# Mutating a minibinder against a Pseudomonas DUF4158 protein

The target was a DUF4158 domain-containing protein from Pseudomonas amygdali, possibly just one domain of it. Its binding site combined an acidic stretch of helix, hydrophobic side chains and accessible backbone groups.

Target sequence: MTQTWSEADVEDLWLLQPDEISLLPGRFDKSRLGFALQFKFRQVYGRYPEQLDEIASPVITGLAKQVGVDESTLSMYVFDSRQGQRHRKAIRHFLGYQLPTGKVNRPGFLGDSNL

Starting 67-residue minibinder: SLEELDRMSLDELERIAREKLRENEGTEYAKDFESVLRSVEMVRAGGGAINIWVVRTLLRRALRKLQ

Computed backbone of the complex, before any changes:
């Protein structure tokens, strides 16, 4: 399936929000871009990427600029490696898929009260 | 309201997008609602083509432009 994302779509769907930026590995960590790609890919597609060619170049370029690392740092990042799996666990916790609560009010998942 | 979108089913989101597309036919806003409807179709196509989060996000964007 070929996905065409406009500039507005990249801005609205793929770039990180301020609270999402605080989740990234430290600013000198070369895995920042790999983490960001897994995070946004999971939000958009509901699954994790397995290969870099599943992600459009404008998304990679936009996120690389936003998180402050060179795209080349991806040559050292493997999505389903031990590091990649730790990142997936952190992403799951932040997205709230598995958090038990009596009242849930999370953007994009549940409304302002339990059902 | 825009916050209510987070609680809506895909069918409800689609109804809103179709209503707004009809109301804004021939205007600059129509293309945004057409994009929402394409995303609804992608969610329904199965295999996890895209998450419903995308539909909500695009609809929210489109509705904010009308305000």
């Amino acid at each position: 399936m070929t996905q065409t994302w406009s500039e507005a779509d990249v801005e609205d769907l793929w770039l990180l929000q301020p609270d999402e930026i605080s989740l990234l590995p430290g600013r000198f960590d070369k895995s920042r871009l790999g983490f960001a790609l897994q995070f946004k890919f999971r939000q958009v597609y509901g699954r994790y990427p397995e290969q870099l060619d599943e992600i459009a170049s404008p998304v990679i370029t936009g996120l690389a600029k936003q998180v402050g690392v060179d795209e080349s740092t991806l040559s050292m990042y493997v999505f389903d490696s031990r590091q990649g799996q730790r990142h997936r666990k952190a992403i799951r916790h932040f997205l709230g898929y598995q958090l038990p609560t009596g009242k849930v009010n999370r953007p994009g998942f549940l409304g302002d009260s339990n059902l | 309201s825009l916050e209510e979108l987070d609680r809506m089913s895909l069918d409800e989101l689609e109804r809103i997008a179709r209503e707004k597309l009809r109301e804004n036919e021939g205007t600059e806003y129509a293309k945004d609602f057409e994009s929402v409807l394409r995303s609804v179709e992608m969610v329904r196509a199965g295999g996890g083509a895209i998450n419903i989060w995308v539909v909500r996000t695009l609809l929210r964007r489109a509705l904010r432009k009308l305000q």

Initially, the binder's helix 4 lay against target L13, Q43 and V44 and reached the acidic D9 and D12, while the preceding loop met target V44 and Y45. All structures and binding effects here were computed, not measured at the bench. Mutations always refer to the binder, and each variant was built from and compared with the baseline, the best design up to that point.

## 1. A49E, N51Y and R61Y

In the loop, A49 grazed target Y45 and N51 shared a backbone hydrogen bond with target V44. On helix 4, R61 formed salt bridges with target D9 and D12 and hydrogen-bonded to A8's backbone. Once mutated, the design became a far weaker binder in the prediction, with no reliable pose. Losing the positive charge was a plausible cause, though the loop mutations may have contributed.

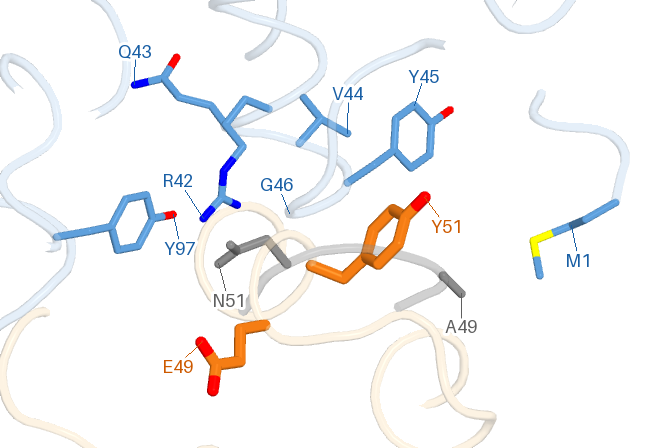
N51Y and A49E overlaid on the earlier pose near target V44 and Y45, with old side chains gray, new ones orange and target residues blue. These views use one predicted model apiece and draw its polar contacts as dashes; the description keeps to bonds found in a majority of the models.

## 2. V54T and L58M

Both helix 4 residues rested against target L13, and V54 also touched target V44. The change badly hurt predicted binding, and no convincing complex emerged. Threonine's hydroxyl may have been costly to bury, or flexible methionine may have fitted less snugly.

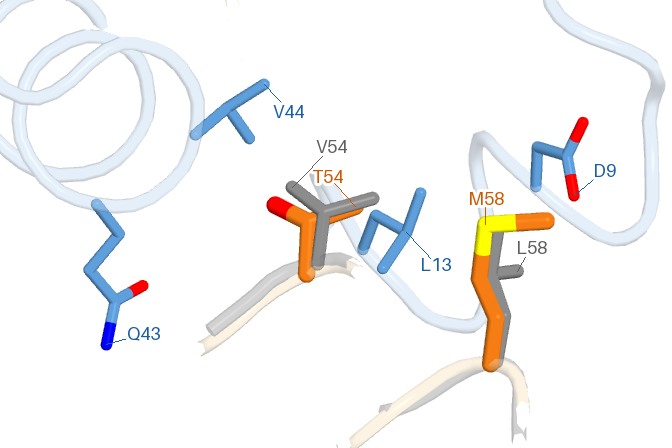
V54T and L58M overlaid on the earlier pose beside target L13 and V44.

## 3. T57K and L58W

These helix 4 neighbors both contacted target L13. Introducing lysine and tryptophan sharply decreased predicted affinity and left the binder's placement uncertain. Both replacements were larger, so crowding around that leucine seemed likely.

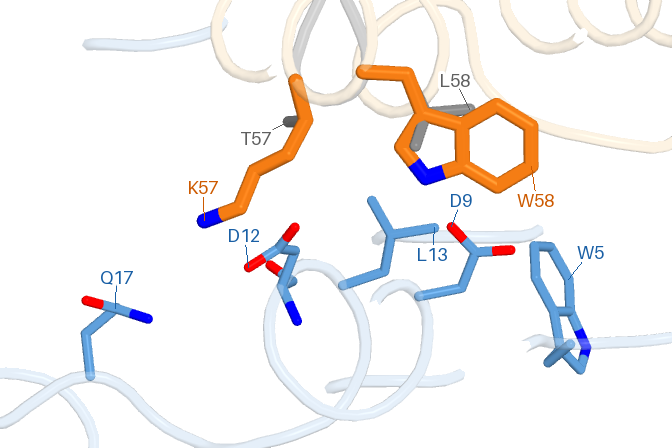
T57K and L58W superimposed on the earlier pose near target D12 and L13.

## 4. A49G and R61P

A49 only brushed target Y45, whereas R61 engaged target A8, D9 and D12. Modelled binding after these mutations was much weaker, without a dependable pose. Proline could not replace the salt bridges and probably disturbed helix 4, while glycine may have loosened the loop.

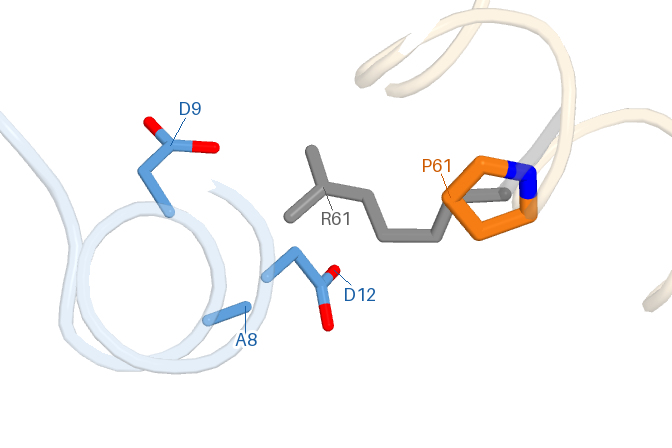
R61P laid onto the earlier pose beside target A8, D9 and D12.

## 5. R7Y and I50V

R7, on helix 1, had no lasting target contact, and loop residue I50 leaned on target Y45. When both were mutated, what we saw was tighter predicted binding, making this the new baseline.

Y7 reached target P107 and V50 retained the Y45 contact. The pose shifted, costing binder R61 its bonds to target A8 and D9. The smaller valine may have seated the loop better, although its effect was not isolated.

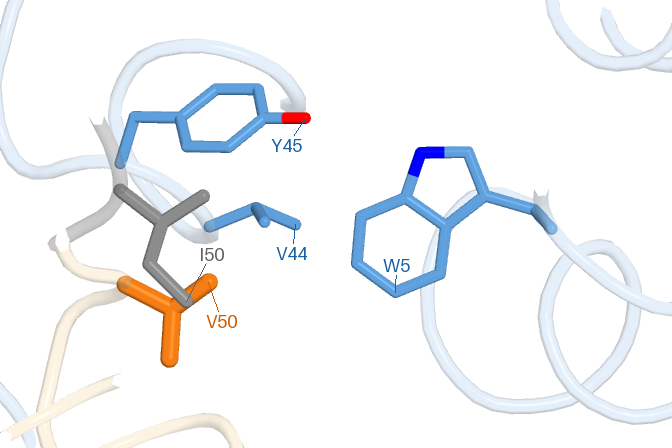
I50V with target W5, V44 and Y45.

## 6. A49M and V50I

Both loop residues faced target Y45, A49 only marginally. Once these mutations were introduced, the design became a weaker predicted binder, so the baseline stayed. The pose moved, but M49 still just skimmed that tyrosine and I50 still sat against it. The contacts did not explain the loss, though it fitted a preference for valine at 50.

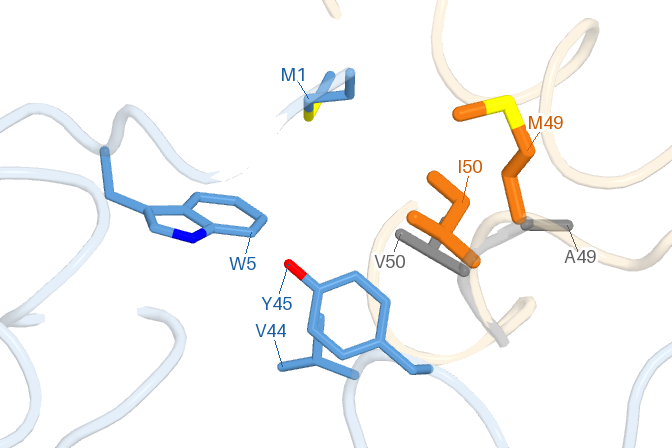
A49M and V50I near target M1, W5 and Y45.

## 7. S9T, N51T and W53F

S9, in an early loop, grazed target D112. N51 held its backbone bond to target V44 and by now touched G46 and F109, while W53 on helix 4 covered target L13, Q43 and V44. The triple change helped predicted binding and was carried forward.

T51 kept the backbone pairing, added hydrogen bonds to the backbone of target Q43 and V44, and nestled against V44 and Y45. F53 kept tryptophan's partners, and T9 made no consistent contact. In the shifted pose, binder T57 reached target D12, and binder R61 regained target A8 and D9. The hydroxyl of T51 offered an attractive explanation, but no single mutation could be credited.

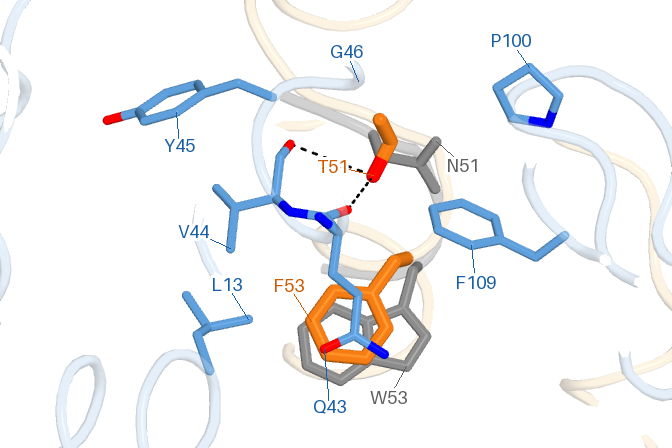
N51T and W53F among target L13, Q43, V44 and Y45.

## 8. T51L and R61Q

T51 bonded to the target backbone at Q43 and V44, and R61 paired with target D9 and D12. Introducing leucine and glutamine greatly decreased computed affinity, leaving no trustworthy pose. With the hydroxyl and the positive charge gone, both polar anchors were probably compromised.

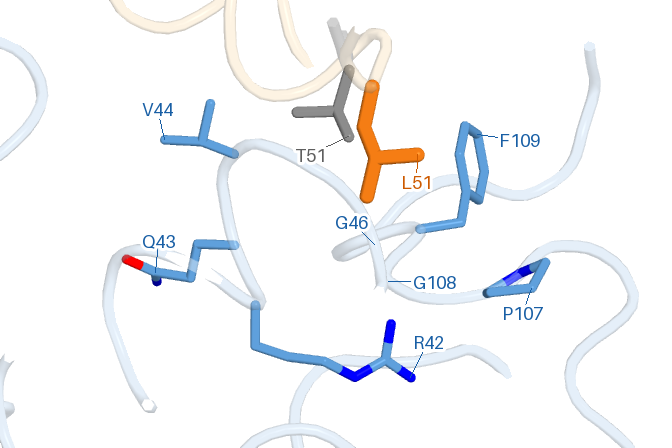
T51L near target Q43, V44 and F109.

## 9. Y7R and R56L

In this baseline, neither Y7 nor helix 4's R56 touched the target consistently. Predicted binding after the swap was about the same, and neither mutation was kept. The pose shifted and L56 met target P100, while R7 found no partner. This suggested that tyrosine at 7 was dispensable, unless the new leucine contact masked its loss.

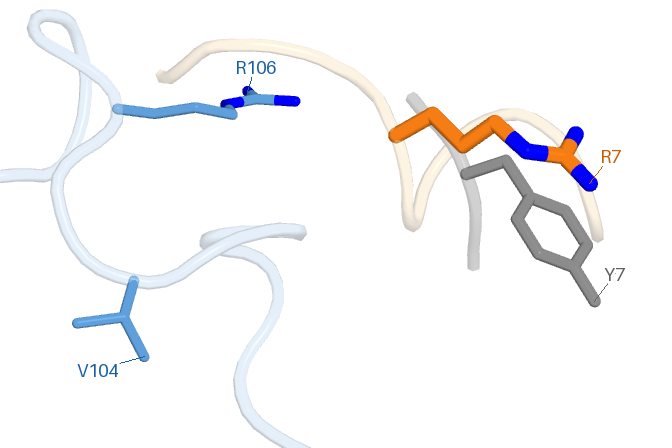
Y7R with target V104 and R106.

## 10. F53A and T57Y

F53 lay against target L13, Q43 and V44, and T57 against target D12 and L13. With both mutations in, what we saw was far looser modelled binding and no well-defined complex. Alanine probably left a hydrophobic gap, and a ring one helical turn away may have added crowding instead of filling it.

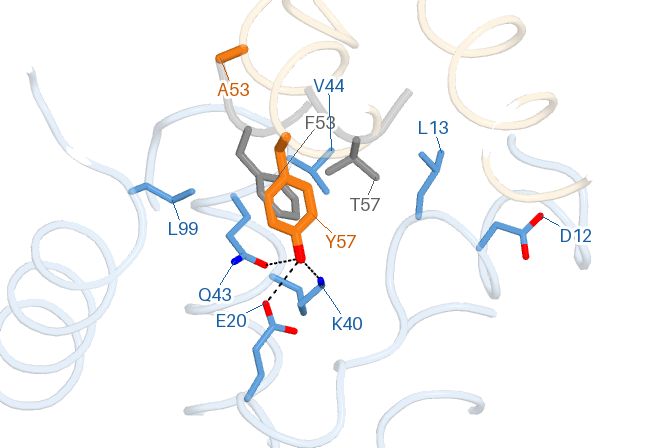
F53A and T57Y near target D12, L13, Q43 and V44.

## 11. V43Q and T57N

Binder V43, on helix 3, lacked a regular partner, while T57 touched target D12 and L13. Once mutated, the binder was predicted to be neither appreciably tighter nor weaker, and the baseline stood.

The new glutamine stayed unengaged, N57 made only glancing contact, and binder V54 lost target L13 as the pose shifted. Close packing at 57 therefore appeared optional.

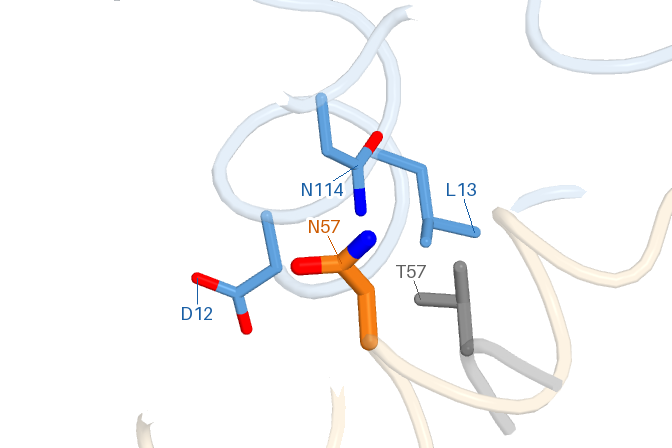
T57N with target D12, L13 and N114.

## 12. F53N and R61V

F53 covered the patch around target L13 and V44, and R61 bridged to target D9 and D12. This change severely hurt predicted binding, and the binder could not be placed reliably. The likely problem was mismatched chemistry: a polar amide facing hydrophobic groups, and a short hydrocarbon facing acids.

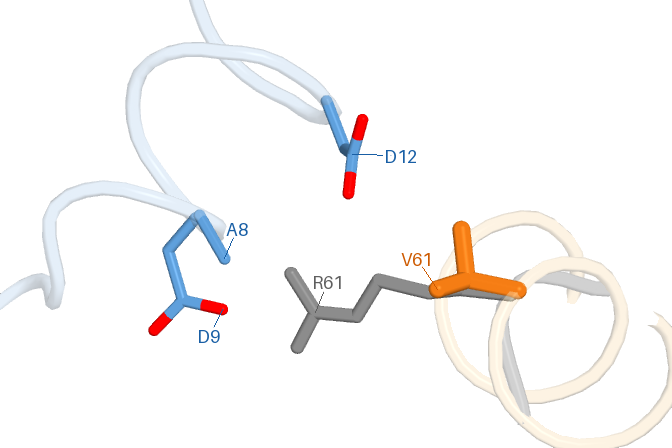
R61V overlaid on the earlier pose near target A8, D9 and D12.

## 13. M42L and F53L

Binder M42, on helix 3, touched target Q3, and F53 spanned target L13, Q43 and V44. Introducing the leucines steeply decreased predicted affinity.

In the altered pose, L42 hardly reached target Q3 and L53 retained only target Q43. Hydrophobicity alone seemed insufficient at 53 without an aromatic ring's reach, although M42L could have shared the blame.

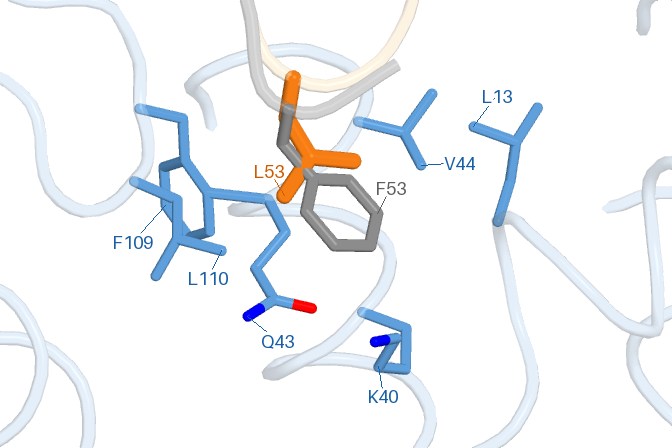
F53L beside target L13, Q43 and V44.

## 14. V43T, V50M and T51F

Binder V43 had no stable contact, V50 rested on target Y45, and T51 bonded to the backbone of target Q43 and V44. Computed binding after these mutations was far weaker, with no credible pose. Phenylalanine removed the hydroxyl, and either larger side chain might have pushed the loop away from the target backbone.

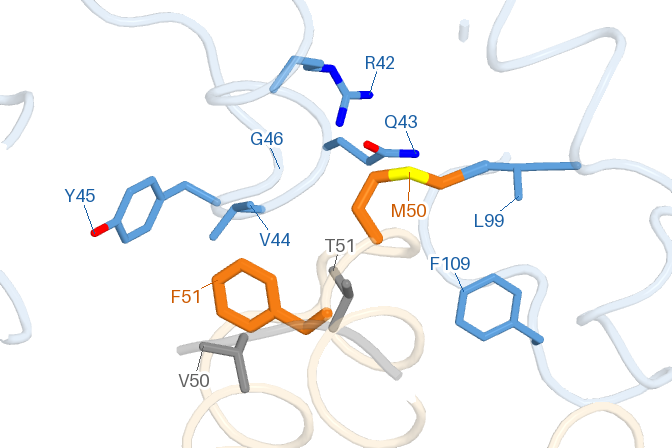
V50M and T51F near target Q43, V44 and Y45.

## 15. D6K and R56Y

Neither D6 on helix 1 nor R56 on helix 4 had a persistent target partner. With lysine and tyrosine in place, what we saw was roughly steady predicted binding, so the baseline remained.

The binder shifted, bringing K6 against target F109 and L115, Y56 against target L115, and A49 against target M1. These contacts lay near the target's chain ends, where flexibility may have limited their value.

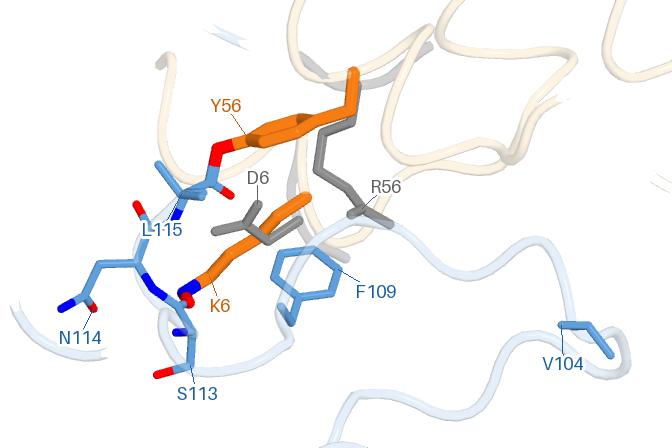
D6K and R56Y with target F109 and L115.

## 16. T51N, F53M and R56Y

T51 and F53 both engaged target Q43 and V44, with F53 also on target L13, while R56 had no regular contact. Once these mutations were introduced, the design became a much weaker predicted binder, lacking a reliable pose.

R56Y had been tolerated in variant 15, and N51 in the early baselines alongside W53. Suspicion therefore fell on losing the aromatic ring, perhaps compounded by losing threonine's hydrogen bonds.

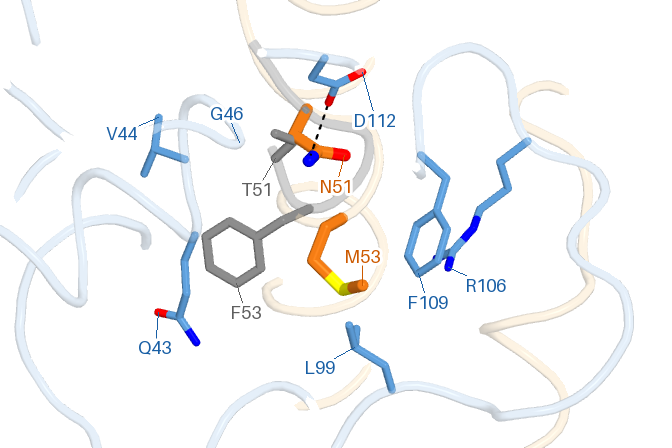
T51N and F53M near target Q43, V44 and F109.

## What the predictions favored

Variant 7 was the best design overall. It carried R7Y, S9T, I50V, N51T and W53F, and was predicted to bind far better than the start, with a confidently modelled interface.

Final sequence: SLEELDYMTLDELERIAREKLRENEGTEYAKDFESVLRSVEMVRAGGGAVTIFVVRTLLRRALRKLQ

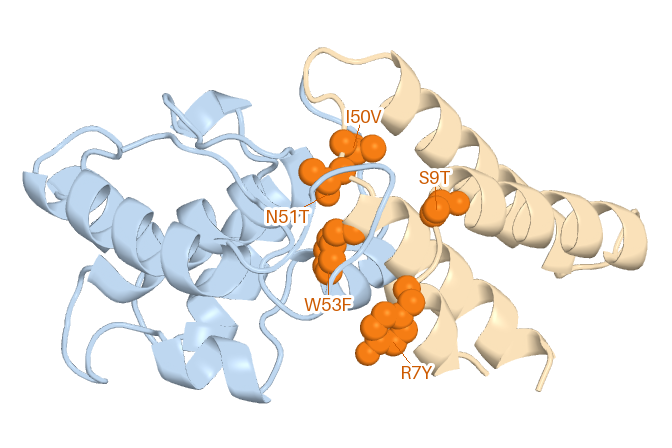
The final complex, with the target pale blue, the binder pale orange and side chains differing from the start as orange spheres.

In the binder's loop, the predictions favored compact, beta-branched residues: valine at 50 against target Y45, and threonine at 51 bonding to the backbone of target Q43 and V44. On helix 4, they favored an aromatic ring at 53, aliphatic V54 and L58 around target L13, and arginine at 61 facing target D9 and D12. Binder I52 also contacted target T101, G102 and F109, but was never varied.

Because mutations always came in groups, these preferences remained inferences. Variants with bulk at 51 or 57, a nonaromatic residue at 53, or no positive charge at 61 all lost much of their predicted binding, while extra peripheral contacts from 6 and 56 brought no clear gain.